Two helices on a charged, greasy groove: designing a binder for a bacterial hydrolase

The surface in play is a patch of packed helices on L-2-amino-thiazoline-4-carboxylic acid hydrolase, a bacterial enzyme. Its middle is greasy, and its rim carries charge: basic residues along one side, acidic ones along another. The binder is a minibinder of 63 residues that lays two helices across this patch. Structures and outcomes alike are computed, not measured: each verdict on binding comes from a score given to a predicted interface.

Target sequence: MSEEKLRKELYAANTNRAIIYKLVFDAMVEEFGMEKAKEVMKKGIYRRGEQIGANFKQFAPGNFEGLRDAFLGGIPDDGKMFAPTVTRCDEGGLDIEFDNCPLKNAWIDMGLSDEECATLCEVAGIIDYGTFEGAGFHFEMTALPEGSKDKCYLKVRSK

Starting binder sequence: SLAGLSPEKQRQAEDMLAELFGFMQYFIEYFDPDDPEDKEIIDFFKKIFPKIVKYIIKFVKNS

This is the structural model for those sequences.
């Protein structure tokens, strides 16, 4: 199988995941209302993040170089899928910028409004909180609309 | 349910079902039958699962 075909299948899998997230979320909103739907979805996604983060506990509290290599090494398409850039990696912390999100791209293609995309991005982004907090770090994620298109900023610090 | 789909579309539908099952496992792994919230979530998935499966098949047929 060619590398190009494998890459297409990898990105298609993320499209399928985005569709499932939207379907389940809409059903939860209908059943529980918006606030509880977000809470319940985030709970499950956080737990998945903790499973991922368990593989990174060895790097806490301050091995940011090891954490960087392990985390980026797990990103599909040889680390390229989210177009990551490491903007800080030193004894004080690890900062990563994501310039692309395949899940958001799929939601845009489904015709979701900016508000709907923002809600789903908030919910899906909880996986990184589960990952880094579960690994024993302090974590913050910021999506910056000012001058930024679809960028997400990840900031990992020692507790 | 998948019998009328081409092999390629059957594979896509199966992949989407695997995503759905994987997502459900985020909750079921920690299920406590005495916790009303866990019960409510499990009952929710039992209720909506057939509907989501039908949508997946329809989506794949039309893709």
């Amino acid at each position: 199988m060619s590398e190009e075909k494998l890459r297409k299948e990898l990105y298609a899998a993320n499209t399928n995941r985005a569709i499932i997230y939207k379907l389940v979320f809409d059903a939860m909103v209908e059943e529980f209302g918006m606030e509880k739907a977000k809470e319940v979805m985030k709970k499950g996604i956080y737990r998945r993040g903790e499973q991922i983060g368990a593989n990174f506990k060895q790097f806490a509290p301050g091995n940011f170089e090891g954490l960087r290599d392990a985390f980026l090494g797990g990103i599909p398409d040889d680390g390229k899928m989210f177009a990551p850039t490491v903007t800080r990696c030193d004894e004080g912390g690890l900062d990563i910028e994501f310039d692309n999100c395949p899940l958001k791209n799929a939601w845009i293609d489904m015709g979701l409004s900016d508000e709907e995309c923002a809600t789903l991005c908030e919910v899906a982004g909880i996986i990184d909180y589960g990952t880094f907090e579960g690994a024993g770090f302090h974590f913050e994620m910021t999506a910056l609309p000012e001058g930024s298109k679809d960028k997400c900023y990840l900031k990992v610090r020692s507790k | 349910s998948l019998a009328g789909l081409s092999p390629e579309k059957q594979r896509q539908a199966e992949d989407m079902l695997a995503e759905l099952f994987g997502f459900m496992q985020y909750f079921i792994e920690y299920f406590d039958p005495d916790d009303p919230e866990d019960k409510e979530i499990i009952d929710f998935f039992k209720k909506i699962f057939p509907k989501i499966v039908k949508y997946i098949i329809k989506f794949v047929k039309n893709s």

On the target, I19, I20, L23, V24, A27, M28, V40 and M41 supply most of the grease. R17, K43, R47 and R48 are the basic residues, and E30 and E31 the main acidic ones. In the starting design, the binder's helix 1 sets M16, L20, F23 and F27 against the greasy part, while E19 pairs with R17. Helix 2 adds F44, F45, I56 and F59. Each design below changes one or two binder residues of the running best, which at first is this starting design.

Do M16Y and E19W together reduce the binder's affinity for the target?
Result: Yes, the prediction is that they reduce it, and the running best stays as it was. Both residues sit on helix 1. Y16 keeps M16's contacts with N16 and I19 and adds I20. W19 rests on A13, N16 and I20, but the salt bridge from E19 to R17 is gone. A likely reason is that lost charge pairing, since tryptophan cannot answer an arginine's charge as glutamate does. The two changes came together, so the blame can't be divided.

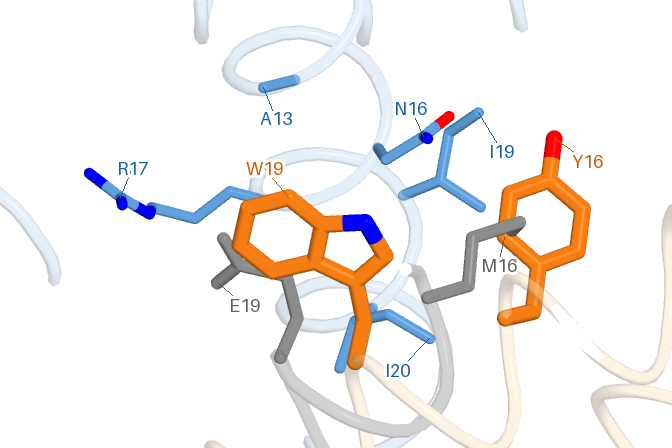
Close-up of M16Y and E19W, with the old side chains in gray, the new ones in orange and the target's A13, N16, R17, I19 and I20 in blue. These views use one predicted model apiece and draw its polar contacts as dashes; a bond that most other predictions lack is treated as absent in the text.

Would the E19W, E37Y variant outcompete the running best for the target?
Result: No, plausibly it would lose, and by a wide margin. E19 is the helix 1 residue paired with R17, while E37, at the start of helix 2, has no steady contact to lose. The model finds no reliable placement for either new side chain, so there are no new contacts to interpret. Swapping an acid for a bulky aromatic beside R17 may again be part of the problem, but E37Y could share in it.

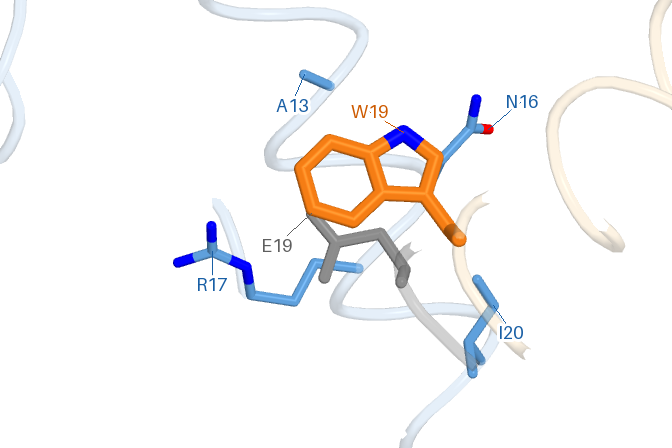
Close-up of E19W, with the target's A13, N16, R17 and I20.

Describe the binding consequence of the E37D, F44W variant.
Result: Improvement, according to the prediction, and both changes carry forward into the new running best. D37 keeps the acid on a shorter side chain and comes only marginally within reach of K43. On helix 2, F44 touches A27, M28, E31 and F32, whereas W44 keeps only F32. Elsewhere, the binder's Y55 gains a contact with A27 and a hydrogen bond to E30, and Y30 reaches Q51. Those gains may outweigh what position 44 gives up, though the contacts don't settle which change matters.

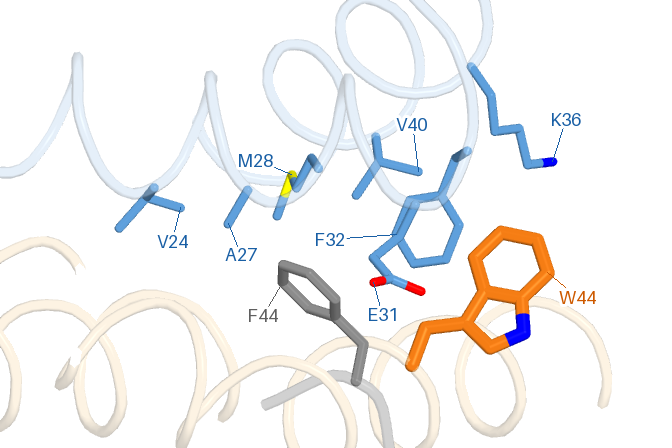
Close-up of F44W, with the target's V24, A27, M28, E31, F32, K36 and V40.

Does K51Y reduce the binder's affinity for the target?
Result: Yes, the prediction is a large drop, so K51 stays. This helix 2 lysine lies against A27 and E30 and forms salt bridges with both E30 and E31. Y51 makes no lasting contact with the target at all. Because this is a single change, the loss can be pinned on position 51. The likely reason is charge: two acidic residues favor a positive partner, and tyrosine is neutral.

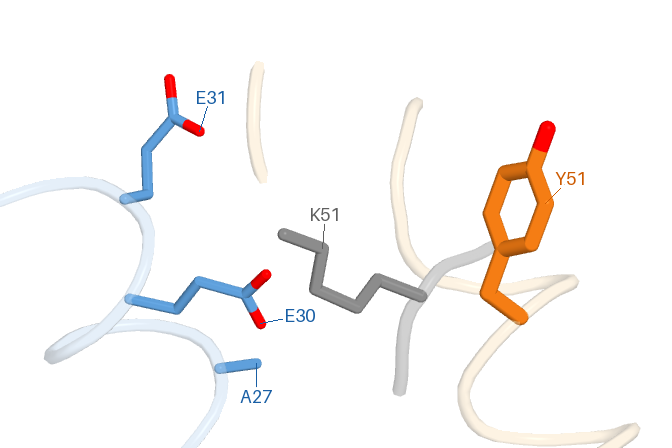
Close-up of K51Y, with the target's A27, E30 and E31.

Would the F45Y, K51G variant outcompete the running best for the target?
Result: No, plausibly it would lose badly. F45 sits on helix 2 against M28, and K51 holds the two glutamates. Neither new residue is placed with any certainty. Glycine has no side chain with which to reach E30 and E31, which fits the loss seen with K51Y. F45Y also puts a polar hydroxyl near a greasy methionine, but its own effect can't be separated here.

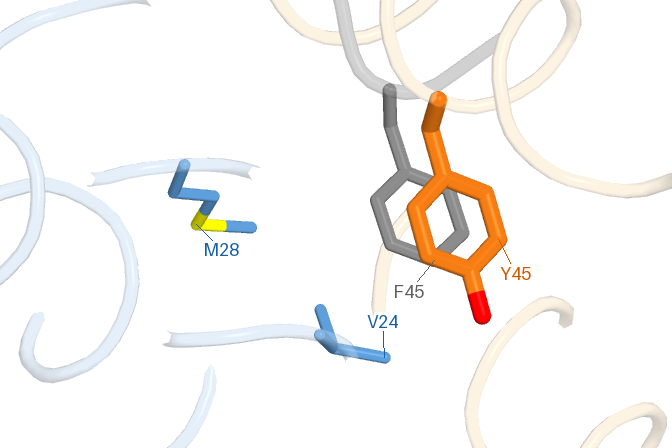
Close-up of F45Y, with the target's V24 and M28.

Describe the binding consequence of the D38V, I52K variant.
Result: Decline, and a steep one by the model's reckoning; the running best is unchanged. D38, near the start of helix 2, forms salt bridges with K43 and R47. I52, further along the helix, nestles against V24 and A27. The pair swaps an acid for grease beside two basic residues, and grease for a charge beside two nonpolar ones. Both are plausible mismatches, but the model can't place either new side chain dependably, so this remains an inference about the pair.

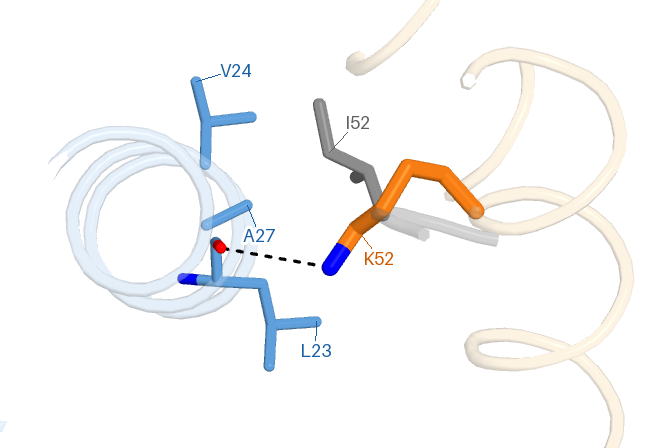
Close-up of I52K, with the target's L23, V24 and A27.

Does E19T reduce the binder's affinity for the target?
Result: Yes, by a large margin in the prediction, so E19 is retained. In the running best, E19 touches N16, R17 and I20. T19 keeps only I20. Nearby, L20 loses its contact with I20, and F27 loses G44. Here position 19 changes alone, which makes the case clearer than before: threonine is shorter and uncharged, and so probably a poor partner for R17.

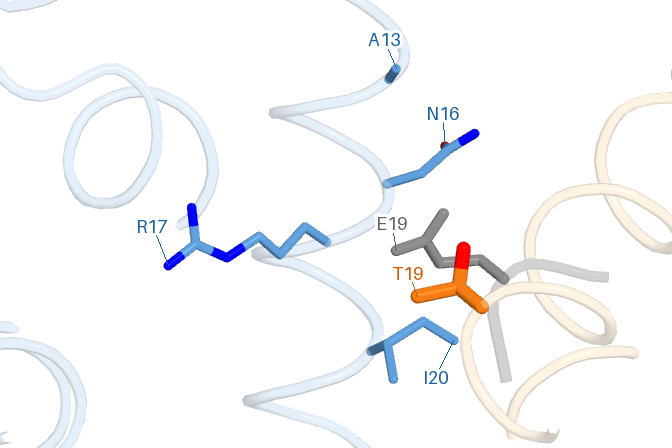
Close-up of E19T, with the target's A13, N16, R17 and I20.

Would the F23L, D38Q variant outcompete the running best for the target?
Result: No, plausibly it would lose heavily. F23 is a central helix 1 residue, set among Y21, V24 and M41, and D38 is the acid that bridges to K43 and R47. Leucine is smaller than phenylalanine and lacks its ring, while glutamine is polar but carries no charge. Either loss could hurt. The predicted pose is too uncertain to show what replaces the old contacts, or which change does more harm.

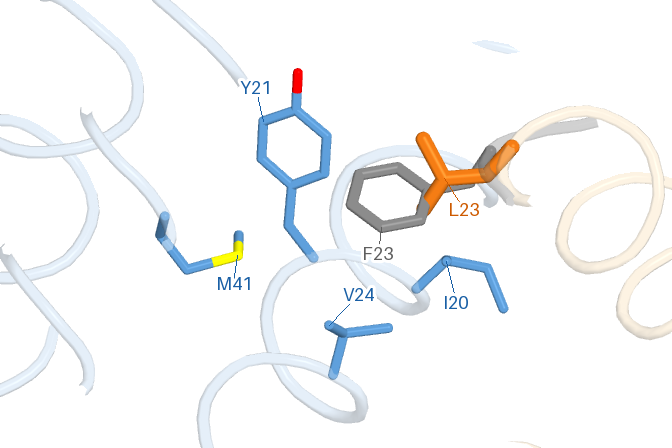
Close-up of F23L, with the target's I20, Y21, V24 and M41.

Describe the binding consequence of the M16L variant.
Result: Improvement, as modelled, and L16 joins the running best. M16, on helix 1, lies against I19 and I20. L16 keeps both and adds N16. With only one change, the gain belongs to this position. Leucine is a compact, branched, greasy side chain, which probably suits a pair of isoleucines, although one extra contact is modest evidence for the reason.

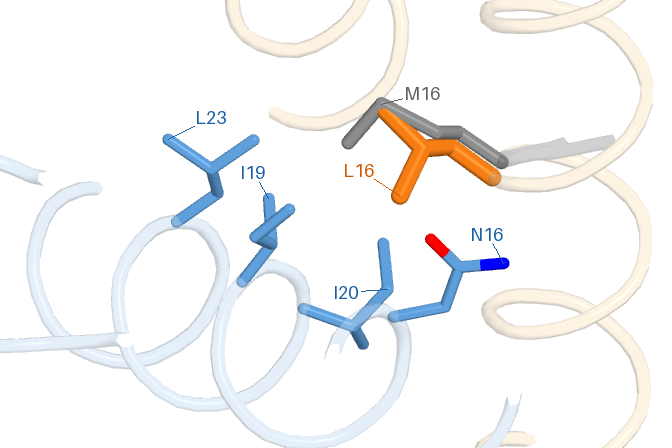
Close-up of M16L, with the target's N16, I19, I20 and L23.

Does F59M reduce the binder's affinity for the target?
Result: Yes, the predicted affinity falls, and F59 stays. Near the end of helix 2, F59 packs against I19 and M110. M59 loses M110 and only grazes I19 and L23. W44 picks up A27 and M28 but gives up K36, while L16 loses I20 and I48 loses A27. The simplest reading is that methionine, without an aromatic ring, fills this greasy spot less well.

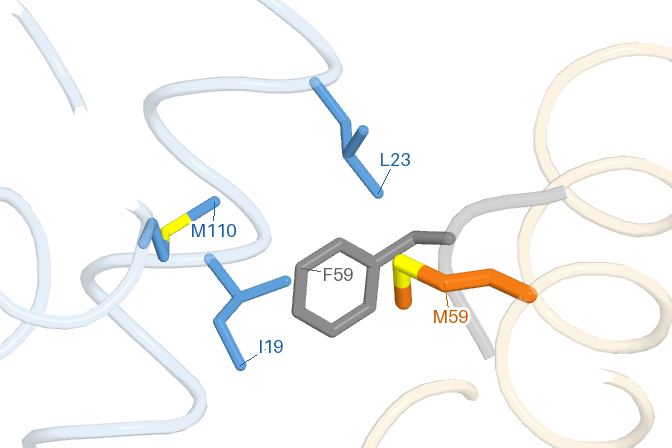
Close-up of F59M, with the target's I19, L23 and M110.

Would the Q12H variant outcompete the running best for the target?
Result: Plausibly not; they look evenly matched, so the change isn't kept. Q12, early on helix 1, has no steady contact with the target. H12 gains a hydrogen bond to N16. At the same time, the binder's F31, in the loop between the helices, loses its contacts with K43 and G44. A polar gain at one end and a packing loss at the other may simply cancel out.

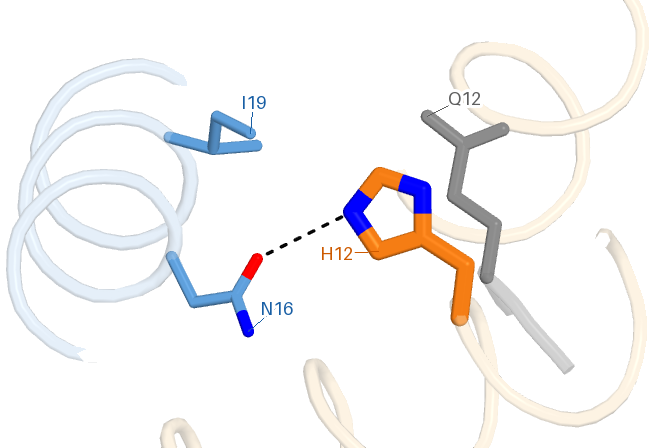
Close-up of Q12H, with the target's N16 and I19.

Describe the binding consequence of the F27M, F59M variant.
Result: Decline, the model predicts, leaving the running best in place. On helix 1, F27 touches V40 and G44; M27 touches M41 and G44 instead, a fairly even trade. At position 59, methionine again loses M110 and barely meets I19. F59M was already predicted to weaken binding on its own, so it may account for much of this result. What F27M contributes stays unclear.

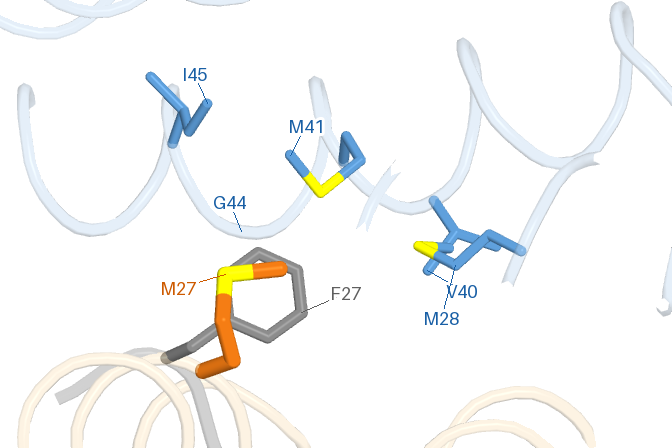
Close-up of F27M, with the target's M28, V40, M41, G44 and I45.

Do Y30K and Y55R together reduce the binder's affinity for the target?
Result: No, the prediction leaves it about as it is, and neither change is carried forward. At the end of helix 1, K30 keeps the backbone hydrogen bond to R47 and the packing on R47, R48 and Q51, and adds a hydrogen bond to Q51. On helix 2, R55 keeps its packing and swaps a hydrogen bond to E30 for a salt bridge. But K51 loses its own salt bridge to E30, so the new charge may merely take over a partner that was already in use.

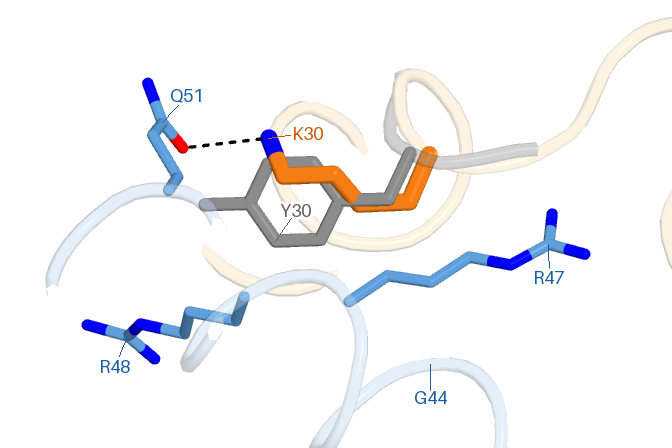
Close-up of Y30K, with the target's G44, R47, R48 and Q51.

Would the I41W, I48R variant outcompete the running best for the target?
Result: No, plausibly it would lose, and both isoleucines remain. On helix 2, W41 broadens I41's single contact with V40 to include F32 and K36. I48 packs against A27, M28 and E31, but R48 of the binder only brushes E31. An arginine probably pays a price for leaving a largely greasy spot without forming a firm charge pair. The changes were made together, so that is a suspicion about I48R, not a proven cause.

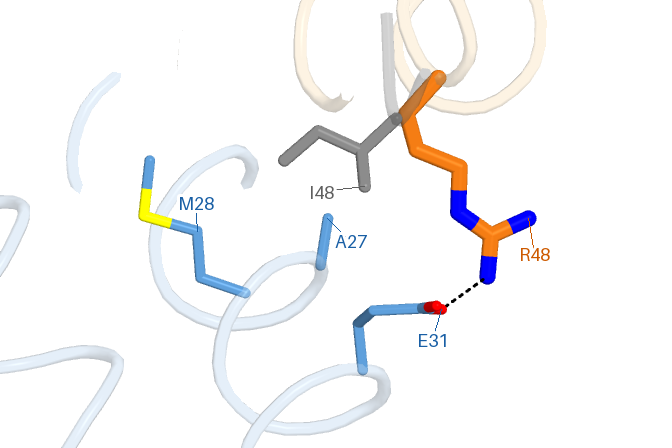
Close-up of I48R, with the target's A27, M28 and E31.

Describe the binding consequence of the E19V, D37L variant.
Result: Decline, in the model's estimate, so both acids stay. V19 still touches N16 and I20, but loses R17 and the salt bridge to it. L37 moves from a faint contact with K43 to packing on the target's E39. The backbone hydrogen bond from Y30 to R47 also disappears, as does F31's contact with K43. Losing negative charge near basic residues is the plausible common thread, though the two changes can't be separated.

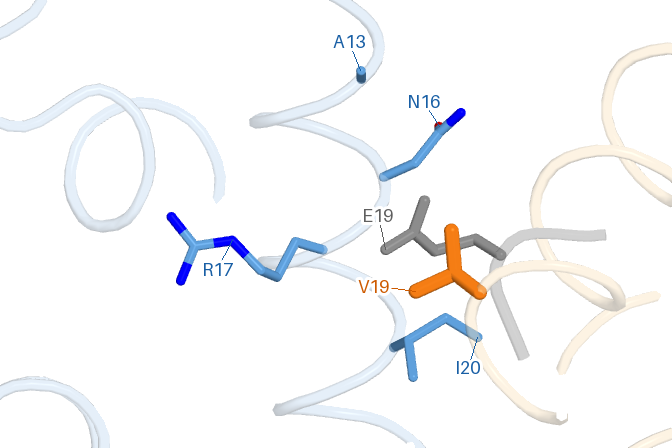
Close-up of E19V, with the target's A13, N16, R17 and I20.

Do Y26M and Y30L together reduce the binder's affinity for the target?
Result: No, the prediction is that they raise it, and both changes are kept. Y26, on helix 1, has no steady contact in the running best, while M26 packs on R48. L30 keeps the packing on R47, R48 and Q51, keeps the backbone hydrogen bond to R47, and adds G44. F27 loses V40 in exchange. Flexible or compact greasy side chains may lie well along the carbon chains of these arginines, but neither change was tested alone.

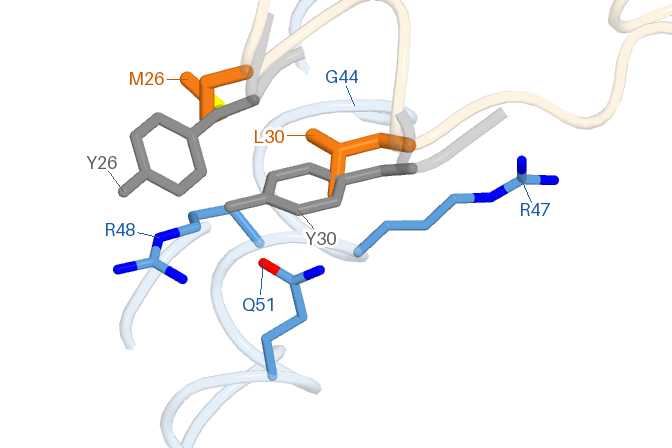
Close-up of Y26M and Y30L, with the target's G44, R47, R48 and Q51.

That last design is the overall best, and it is predicted to be far better than the start. It carries M16L, Y26M, Y30L, E37D and F44W.

Final binder sequence: SLAGLSPEKQRQAEDLLAELFGFMQMFIELFDPDDPDDKEIIDWFKKIFPKIVKYIIKFVKNS

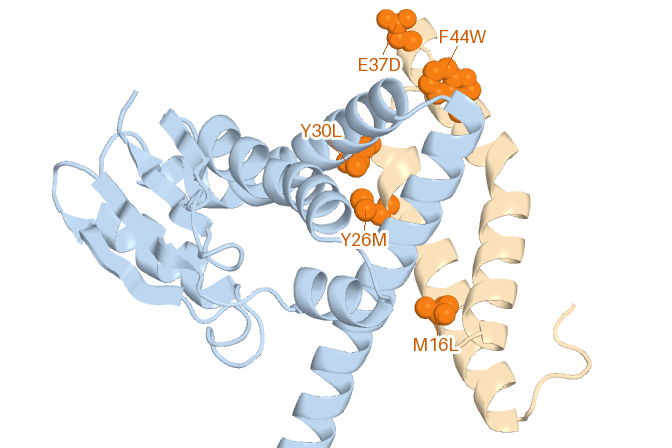
The whole final complex, with the target in pale blue, the binder in pale orange and the side chains that differ from the start shown as orange spheres.

What does this target want from a binder? The predictions favor a greasy core with well-placed charges around it. On helix 1, position 16 favors leucine against I19 and I20, and position 23 probably wants to stay phenylalanine, though F23L was tried only alongside D38Q. On helix 2, F59 is favored over methionine. F45, I48 and I52 sit on greasy ground around V24, A27 and M28, and the polar or charged replacements there all came in losing pairs.

The charges should match their partners. K51 faces E30 and E31, and losing it is costly in the predictions. E19 faces R17, and threonine, valine and tryptophan all fared worse there, with threonine tested alone. D38 faces K43 and R47, and both designs that neutralized it fell far behind, each with a second change.

Some positions are more forgiving. Position 30 accepts lysine without apparent loss and does well with leucine, in each case alongside another change. Tryptophan at position 44 arrived with E37D in a better design, so its own share is unknown. The things to avoid are uncharged residues where an acid or a lysine meets its opposite, charged residues in the greasy middle, and the assumption that one new contact must help: Q12H gained a hydrogen bond and, by prediction, no affinity.